Q: What chemical problem does this site pose for a minibinder?

A: The target, Tripartite motif-containing protein 3-like from Actinia tenebrosa, presents helices rich in leucine and phenylalanine, bordered by polar side chains and short strands. A binder has to cover the greasy surface while accommodating the charges around it. All structures and binding effects here are predictions from modelled interfaces, not measurements.

Q: The target sequence is: MAALKSLKDITDTFEEQLTCSLCLDVFTQPKTLSCLHSYCTRCIAQWYHTSGNQGGNRMDCPTCKTTIVVPDGDPSKLPSSFYLDSLLDLLHGMKSQANQPVLPHCVSCEQPRVLVAFCQQCNGLICEDCFNAHKT

The starting binder, 91 residues long, is: MKKQIKMIKKLLKQIEKIAKNNGEIKDIVKLLEQIKEVLENDPKFAKVQKDLIDLLKNGQVTITTIILVVKLTIKILKRRLRIREHRRRHN

Co-folded model of the target and the binder:
């Protein structure tokens, strides 16, 4: 259906903005380096160990090669990105909503309708007919 | 970019107010058109707004989803601004 494709295109646009360049997937437990490049915790830890850092207190950023201090030689102690976590929470919420039926149902009459207003009493979106009936 | 973010945040507040007060979807469409105009120089996010408007006009997206999409847009723009300001300080 065209609506499912449009919703997928929207979510794909946001996922592109939230993709780790090391695993090419949406961030999981992102860390943000002092150079502001971000990676999954697992990905940056693997980079640290693979790049010959041998327990040292530093590594090079995979993207820009800036020298990054690794606290106590432990990449899990790199700063967590609460900002990216909040973005991921919003993305998850949006994708959860996209799993709803393509044509939404009026919460009052329970039929697939064009929804025109939110009704506090019904705690949801309602169609024009139900909106007008609730006003009367 | 900073002016864009401020304008979109203001428009989002109006969308949320309309949703809370049993407002009409046509008024939300007008606000989304304004957000699209603010984003005219960002083709991917302008397209997101266009797709959102079309879905809303056809009753194929919830207001909750619209609010989430606009919030995501704002946060991504704020992250871009932080990165841009960081790079300027390191020139």
């Amino acid at each position: 259906m065209a609506a499912l494709k449009s919703l997928k295109d929207i979510t794909d646009t946001f996922e592109e903005q939230l993709t780790c360049s090391l695993c090419l997937d949406v961030f999981t437990q992102p860390k943000t380096l002092s150079c502001l490049h971000s990676y999954c915790t697992r990905c940056i830890a693997q980079w640290y160990h693979t790049s010959g850092n041998q327990g040292g207190n530093r590594m090079d950023c995979p993207t820009c090669k800036t020298t990054i201090v690794v606290p106590d030689g432990d990449p899990s102690k790199l700063p967590s990105s609460f900002y990216l976590d909040s973005l991921l929470d919003l993305l998850h919420g949006m994708k959860s909503q996209a799993n709803q039926p393509v044509l939404p149902h009026c919460v009052s009459c329970e039929q697939p309708r064009v929804l025109v207003a939110f009704c506090q009493q019904c705690n949801g979106l309602i169609c024009e007919d139900c909106f007008n009936a609730h006003k009367t | 970019m900073k002016k864009q973010i401020k304008m979109i945040k203001k428009l989002l507040k109006q969308i949320e107010k309309i949703a809370k007060n049993n407002g009409e979807i046509k008024d939300i469409v007008k606000l989304l058109e304004q957000i699209k105009e603010v984003l005219e120089n960002d083709p991917k996010f302008a397209k997101v707004q266009k797709d959102l408007i079309d879905l809303l006009k056809n009753g194929q997206v919830t207001i909750t989803t619209i609010i989430l999409v606009v919030k995501l847009t704002i946060k991504i723009l704020k992250r871009r601004l932080r990165i841009r300001e960081h790079r300027r300080r390191h020139n």

Each step mutates the incumbent, the best binder so far. Tighter or looser binding after p.Ala19Met, p.Val61Pro and p.Leu72Arg?

A: Far looser, by prediction. Binder Ala19 in helix 1 and Val61 in a loop only graze the target, but Leu72 in helix 4 nestles among target Phe14, Leu87, Leu90, Leu91 and Met94. The variant has no reliable placement. Burying a charge in that patch is a plausible cause, though the mutations are not separated.

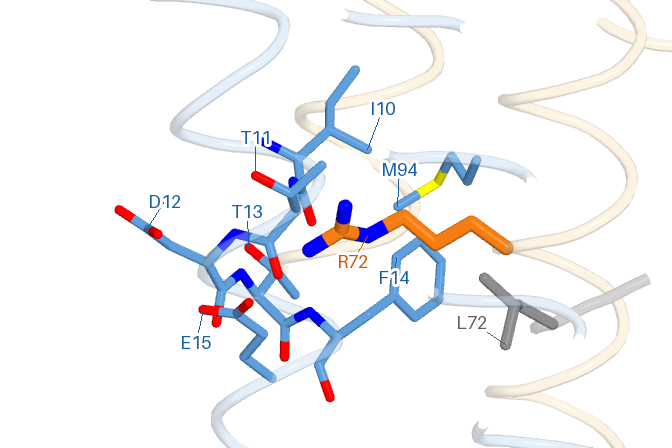
Binder p.Leu72Arg overlaid on the incumbent's pose near target Phe14 and Met94, with the old side chain gray, the new one orange and target residues blue. Each close-up shows one of several predicted models, with close polar atoms joined by dashes; the text follows the consensus of the predictions, so the two can differ.

Q: Briefly: p.Gln60Trp, p.Leu72Val and p.Lys75Tyr, and binding?

A: They impair it severely in the model. The binder's loop residue Gln60 originally touches target Ala3, and Lys75 in helix 4 lies along target Tyr83, Leu87 and Leu90. No dependable complex emerges. Valine may underfill the patch at 72, or the new rings may crowd their surroundings.

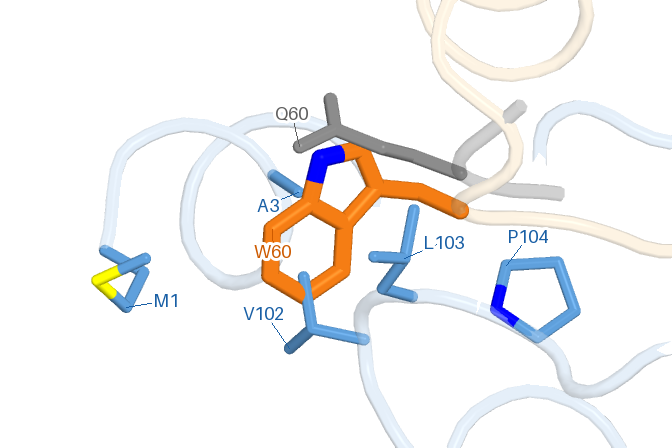
Binder p.Gln60Trp overlaid on the incumbent's pose near target Ala3 and Pro104.

Q: Assess whether p.Leu55Asp and p.His86Thr damage binding to the target.

A: They do; predicted binding suffers badly. In binder helix 3, Leu55 covers target Ala3, Ser6 and Leu7, whereas aspartate keeps only a hydrogen bond to Ser6. Thr86 in helix 4 retains histidine's contact with target Leu36 and adds Cys35, so the lost nonpolar cover at 55 is the likelier cause.

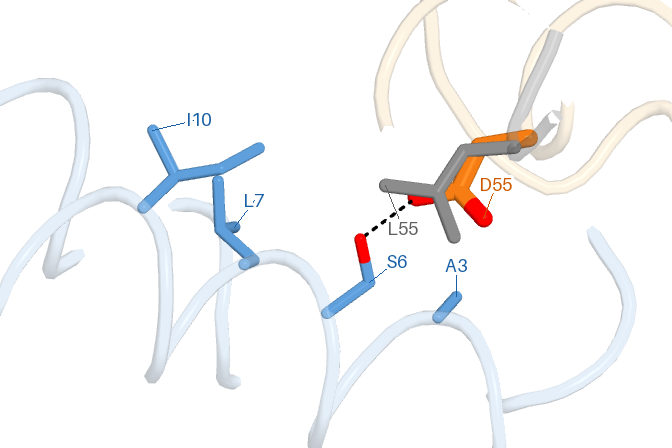
Binder p.Leu55Asp with target Ala3, Ser6, Leu7 and Ile10.

Q: Tighter or looser after p.Phe45Tyr, p.Lys57Ala and p.Ile76Leu?

A: Neither, really, as modelled, so the incumbent stays. In binder helix 3, Tyr45 keeps target Thr13 and Phe14 but loses Gln17, and position 57 makes no lasting contact either way. Leu76 in helix 4 adds target Leu87 to Phe14 and Gln17. Elsewhere, binder Val48 leaves Phe14 and Arg80 loses its hydrogen bond to Gln17, so gains and losses may cancel.

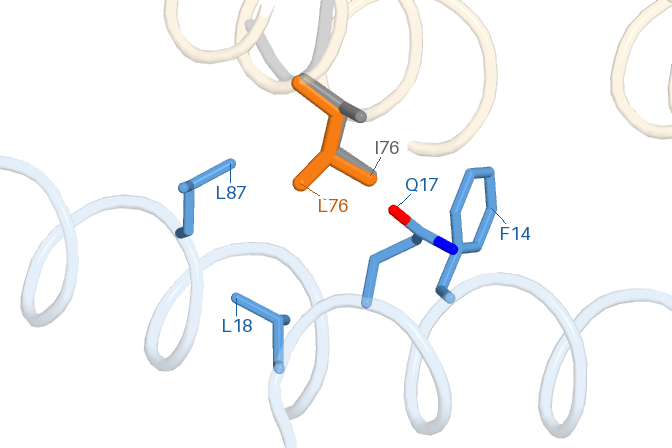
Binder p.Ile76Leu with target Phe14, Gln17 and Leu87.

Q: Briefly: p.Leu52Glu and p.Thr65Val, and binding?

A: They are predicted to impair it greatly. Binder Leu52 in helix 3 only brushes target Ile10, as Thr65 in helix 4 does Met94 and Gln97, yet the variant cannot be placed with confidence. Such light contacts do not explain this; perhaps Leu52 supports the binder's own fold.

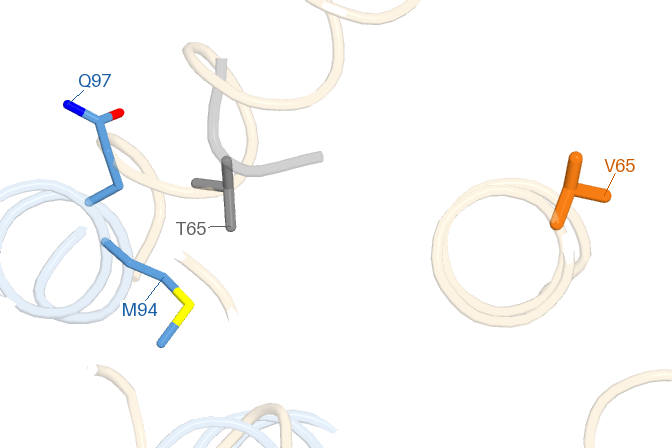
Binder p.Thr65Val overlaid on the incumbent's pose near target Met94 and Gln97.

Q: Assess whether p.Ile63Leu, p.Lys71Glu and p.Lys75Ala damage binding.

A: They don't; computed binding is stable, though none is adopted. All lie in binder helix 4. Leu63 loosens its contact with target Leu125, and Glu71 skims target Leu90 as lysine does. Ala75 gives up side-chain contact with target Tyr83 and Leu90 but keeps Leu87 and the backbone hydrogen bond to Tyr83, suggesting that the long lysine is dispensable.

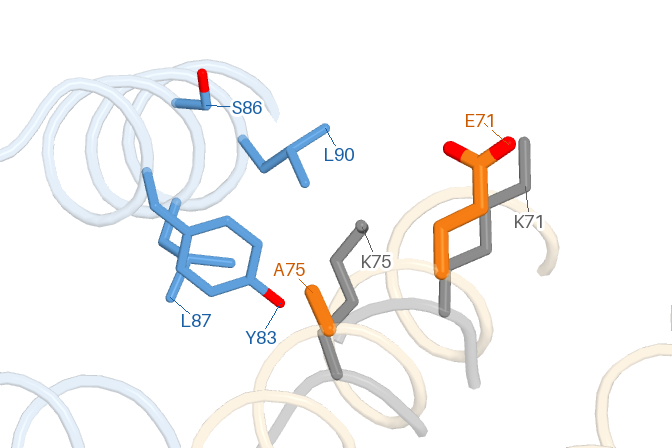
Binder p.Lys75Ala and p.Lys71Glu with target Tyr83, Leu87 and Leu90.

Q: Tighter or looser after p.Ile25Val, p.Lys47Gly and p.Gly59Asp?

A: Much looser in the prediction, and the binder shifts position. Shortening Ile25 in its helix 2 forfeits target Val116, and Gly47 loses a faint contact with target Asp9. The loop residue Asp59 gains a hydrogen bond to target His105, evidently without compensating. Glycine may also destabilize helix 3, where Phe45 leaves target Thr13.

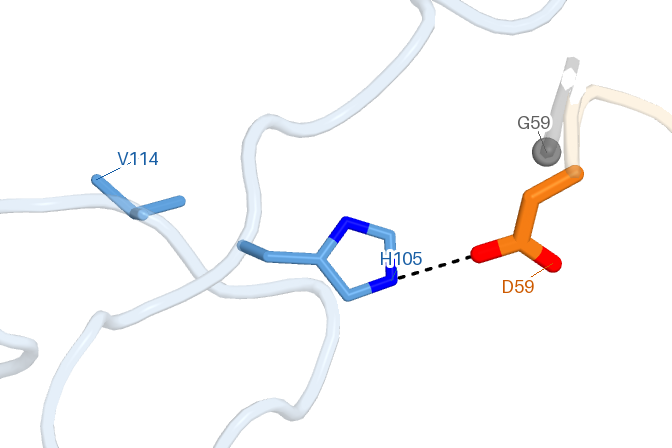
Binder p.Gly59Asp with target His105 and Val114.

Q: Briefly: p.Thr73Ser, p.Lys75Glu and p.Ile76Thr, and binding?

A: They impair it, by prediction. Along binder helix 4, Ser73 still grazes target Phe14, while Glu75 keeps only target Leu87, losing Leu90 and both the contact and hydrogen bond with Tyr83. Thr76 holds target Gln17 but loses Phe14. Thinner cover of the hydrophobic face probably contributes.

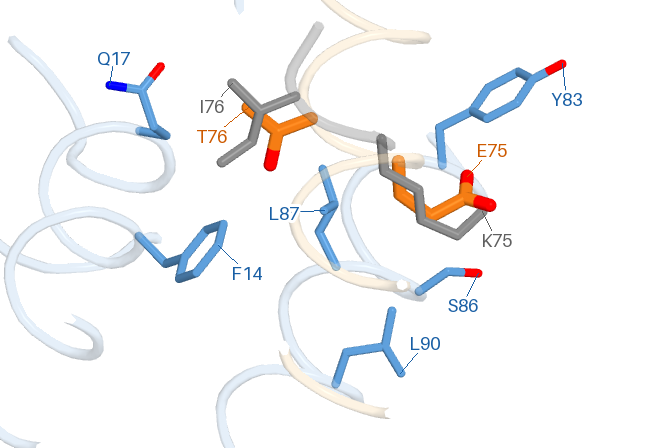
Binder p.Lys75Glu and p.Ile76Thr with target Phe14, Gln17, Tyr83 and Leu87.

Q: Assess whether p.Gln60Glu, p.Leu68Glu and p.Ile83Met damage binding.

A: They do; modelled binding suffers. Binder Glu60 keeps target Ala3, and Met83 in helix 4 adds target His37 to Leu36. In the same helix, Glu68 trades leucine's contact with target Gly93 for a hydrogen bond to Gln97, and Lys75 slips off target Tyr83. A carboxylate beside the greasy patch may cost more to desolvate than that bond repays.

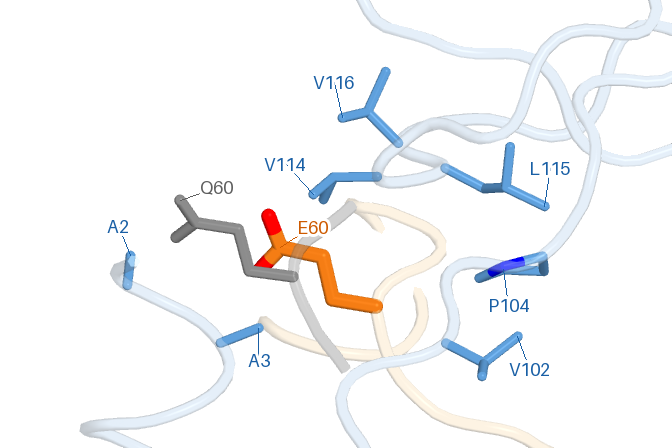
Binder p.Gln60Glu with target Ala3, Pro104 and Val116.

Q: Tighter or looser after p.Val61Ala and p.Arg80Gln?

A: Neither, really, in the model, and both are left behind. Binder Ala61 loses a marginal contact with target Leu7, and Phe45 leaves target Thr13. Gln80 in helix 4 preserves arginine's hydrogen bond to target Gln17, suggesting that a positive charge is unnecessary there.

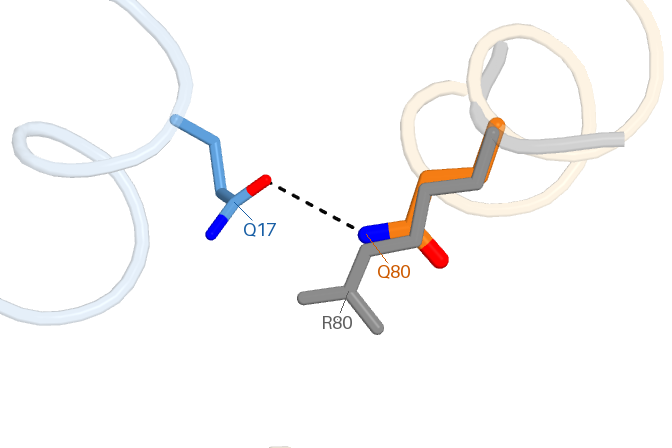
Binder p.Arg80Gln with target Gln17.

Q: Briefly: p.Lys47Met, p.Leu52Arg and p.Arg80Ile, and binding?

A: They impair predicted binding heavily, leaving no trustworthy arrangement. Binder Lys47 and Leu52 start with only slight contacts, to target Asp9 and Ile10 respectively. Isoleucine at 80 cannot make the side-chain hydrogen bond to target Gln17, and position 52 again receives a charge; either could matter.

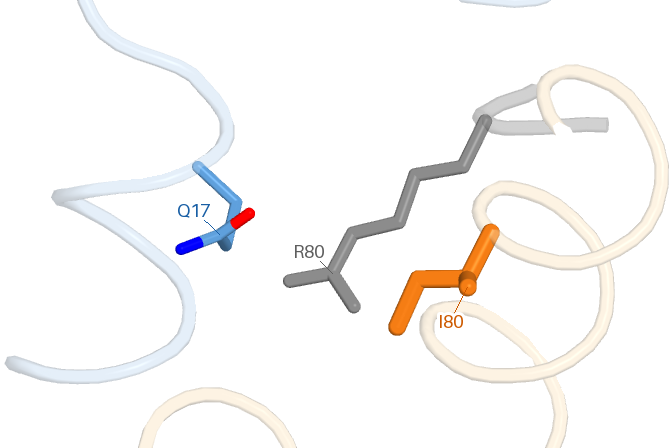
Binder p.Arg80Ile overlaid on the incumbent's pose near target Gln17.

Q: Assess whether p.Lys9Glu, p.Ala19Val and p.Ile63Phe damage binding.

A: They don't; predicted binding improves, and this variant becomes the incumbent. The contacts do not explain why. Binder position 9 in helix 1 has no persistent partner before or after, Val19 loses alanine's light touch on target Phe118, and Phe63 loses target Leu125. An effect within the binder is possible.

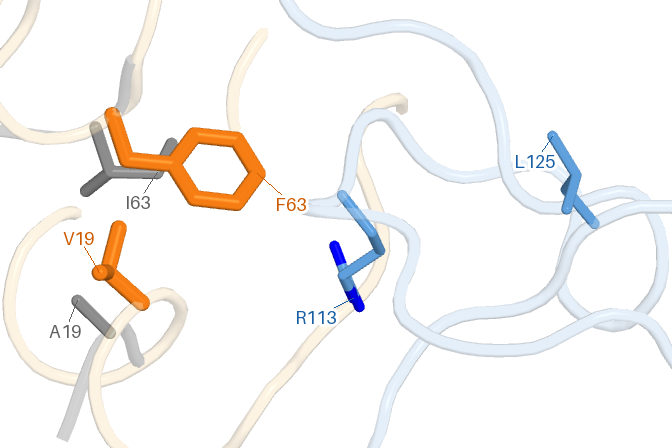
Binder p.Ile63Phe and p.Ala19Val with target Arg113 and Leu125.

Q: Tighter or looser after p.Lys71Val, p.Leu72Pro and p.His86Glu?

A: Far looser, as computed, with no credible docking. Binder Lys71 originally skims target Leu90, and His86 rests against target Cys35 and Leu36. The leading suspect is proline, which removes Leu72 from the hydrophobic patch and probably distorts helix 4.

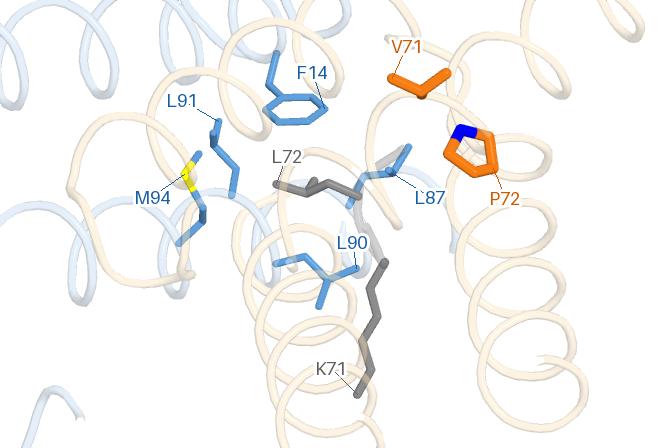
Binder p.Leu72Pro and p.Lys71Val overlaid on the incumbent's pose near target Phe14, Leu87 and Leu90.

Q: Briefly: p.Leu72Phe and p.Arg79Lys, and binding?

A: They impair it in the prediction. Binder Lys79 in helix 4 keeps arginine's contacts with target Tyr83 and Leu84. Phe72 gains target Leu18 but loses Leu91, while binder Ile76 moves from Phe14 to Leu87 and Lys47 loses a salt bridge to target Asp9. The ring may be too bulky to fit without disturbing its neighbours.

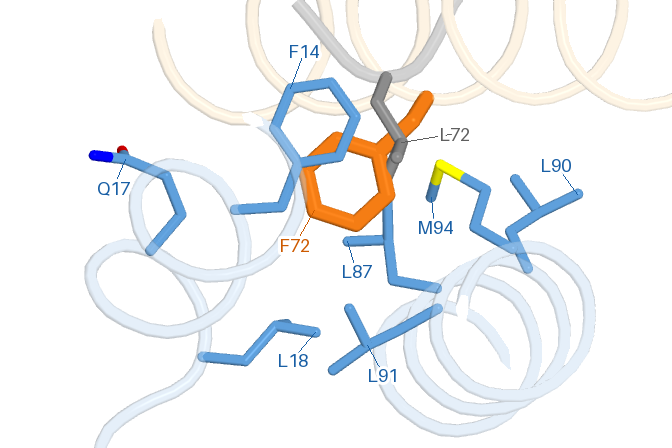
Binder p.Leu72Phe with target Phe14, Leu18, Leu87 and Leu91.

Q: Assess whether p.Arg79Ile, p.Arg80Ile and p.Arg82Phe damage binding.

A: They do; binding is expected to suffer greatly. In binder helix 4, Ile79 swaps target Leu84 for Leu87, Phe82 settles against target Leu36, and Ile80 loses the hydrogen bond to target Gln17. Binder Phe45 also leaves Thr13 and Gln17, and Lys47 loses its salt bridge. Extra grease seems a poor substitute for polar contacts at this edge.

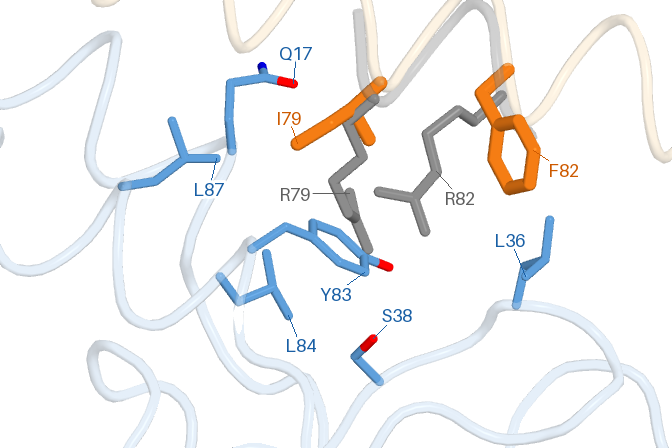
Binder p.Arg79Ile and p.Arg82Phe with target Leu36, Tyr83, Leu84 and Leu87.

Q: Tighter or looser after p.Glu24Arg and p.Asp51Gln?

A: Tighter, by prediction, and both are carried forward. Binder Asp51 in helix 3 sits close to the like-charged target Asp9; glutamine hydrogen-bonds to it instead and keeps target Ile10. Relieving that repulsion plausibly outweighs the loss of binder Lys47's salt bridge to Asp9. The loop residue Arg24 newly brushes target Gln111 and may contribute too.

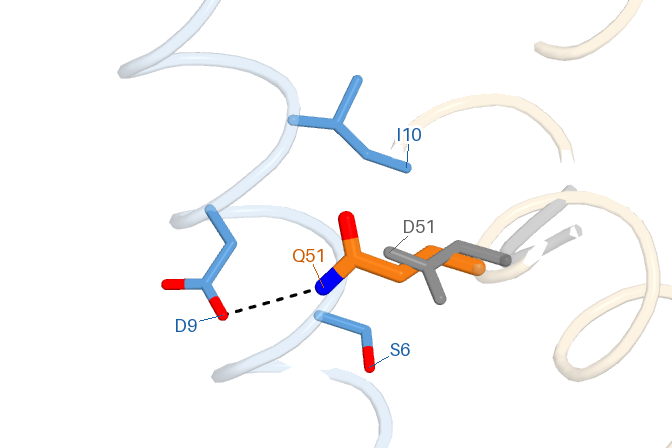
Binder p.Asp51Gln with target Ser6, Asp9 and Ile10.

Q: Briefly: p.Leu52Val, p.Ile76Thr and p.Ile83Val, and binding?

A: They impair it sharply in the model. Binder Val52 still grazes target Ile10, and Val83 retains target Leu36. Thr76 keeps target Gln17 but loses Phe14 and Leu87, again suggesting that it is too small and polar. Shrinking Leu52 might also weaken the binder's core.

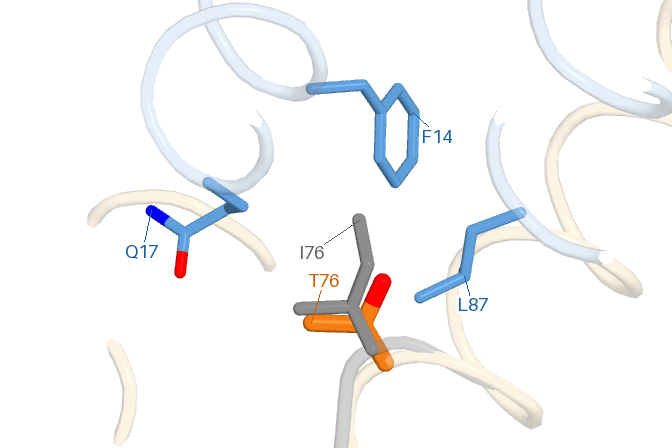
Binder p.Ile76Thr with target Phe14, Gln17 and Leu87.

Q: Assess whether p.Leu68Glu and p.Lys71Glu damage binding.

A: They do; computed binding suffers. Binder Glu68 keeps target Met94 and adds Leu90, which Glu71 still skims. Elsewhere, binder Thr65 gains a hydrogen bond to target Gln97 and Leu72 gains Leu87, while Thr64 leaves Gln97 and Val48 leaves Phe14. Glu71 appeared earlier in a neutral variant, so the charge at 68, beside nonpolar side chains, looks more suspect.

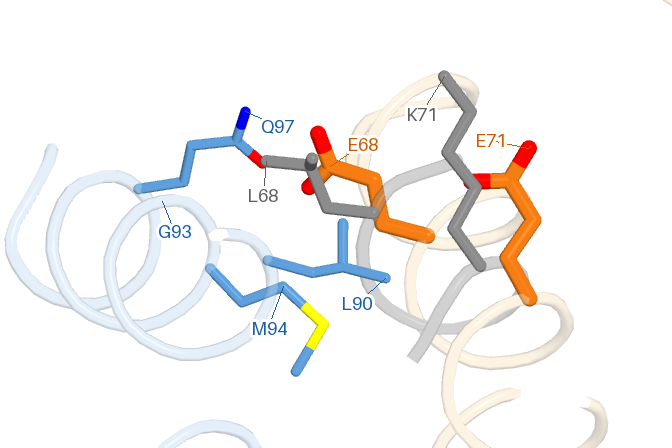
Binder p.Leu68Glu and p.Lys71Glu with target Leu90, Met94 and Gln97.

Q: Tighter or looser after p.Asn22Ser, p.Phe63Ile and p.Leu72Ile?

A: Tighter, as modelled, and the variant becomes the incumbent. In a binder loop, Asn22 only brushes target Arg113, whereas serine meets Cys119 and hydrogen-bonds to the backbone of Gln120. Restoring Ile63 exchanges target Pro112 for Phe118 and Leu125. Ile72 trades target Leu91 for Leu87, keeping Phe14, Leu90 and Met94. Binder Arg82 also gains target Leu36, although Arg24 nears the like-charged Lys135. A closer fit around target Phe118 may help, but no mutation earns the credit alone.

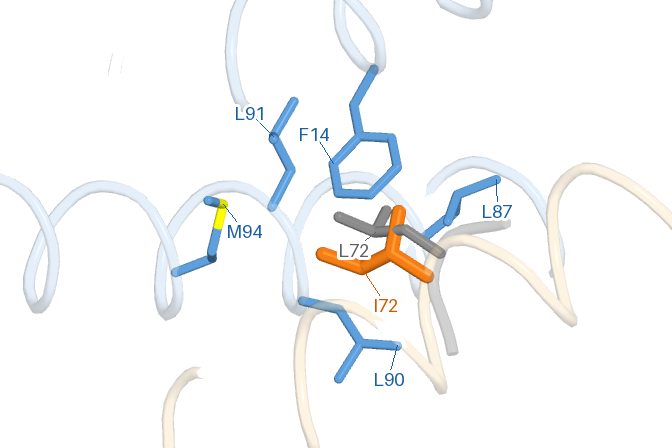
Binder p.Leu72Ile with target Phe14, Leu87, Leu90 and Met94.

Q: Which design is best overall?

A: That incumbent, which has a confidently modelled interface and is predicted to bind far better than the start. It carries p.Lys9Glu, p.Ala19Val, p.Asn22Ser, p.Glu24Arg, p.Asp51Gln and p.Leu72Ile.

Its sequence is: MKKQIKMIEKLLKQIEKIVKNSGRIKDIVKLLEQIKEVLENDPKFAKVQKQLIDLLKNGQVTITTIILVVKITIKILKRRLRIREHRRRHN

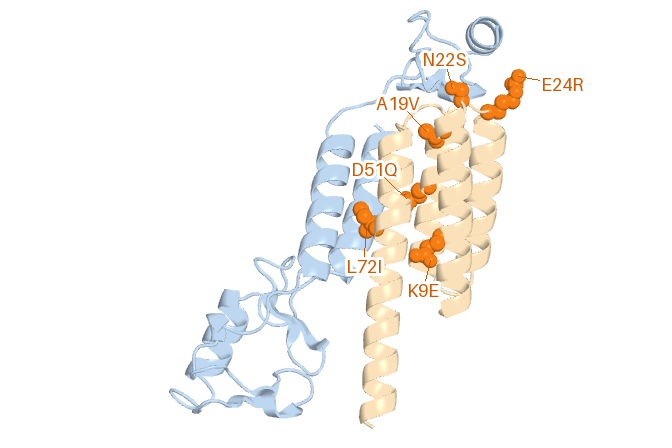
The final complex, with the target pale blue, the binder pale orange and side chains that differ from the start as orange spheres.

Q: What does this target want from a binder?

A: The predictions favor a hydrophobic centre around target Phe14, Leu87, Leu90 and Met94, met by isoleucine or leucine at binder 72 and 76, with Leu68 and Val69 alongside. Binder Phe45, Val48 and Leu55 extend that cover along the target helix from Ala3 to Gln17. At a second patch, binder Val19, Ile25 and Ile63 meet target Val116, Phe118 and Leu125, with Ser22 bonding to the nearby backbone.

At the rim, they favor matched polar groups: neutral glutamine at binder 51 facing target Asp9, arginine or glutamine at 80 for target Gln17, and salt bridges from binder Lys44 to target Glu16 and from Arg24 to target Glu128.

Because mutations come in groups, the warnings are inferences. The predictions argue against acids at binder 55 or 68, threonine at 76, isoleucine at 80 and replacing Leu52. At 72, they disfavor a charge, a proline, or a side chain smaller or bulkier than leucine.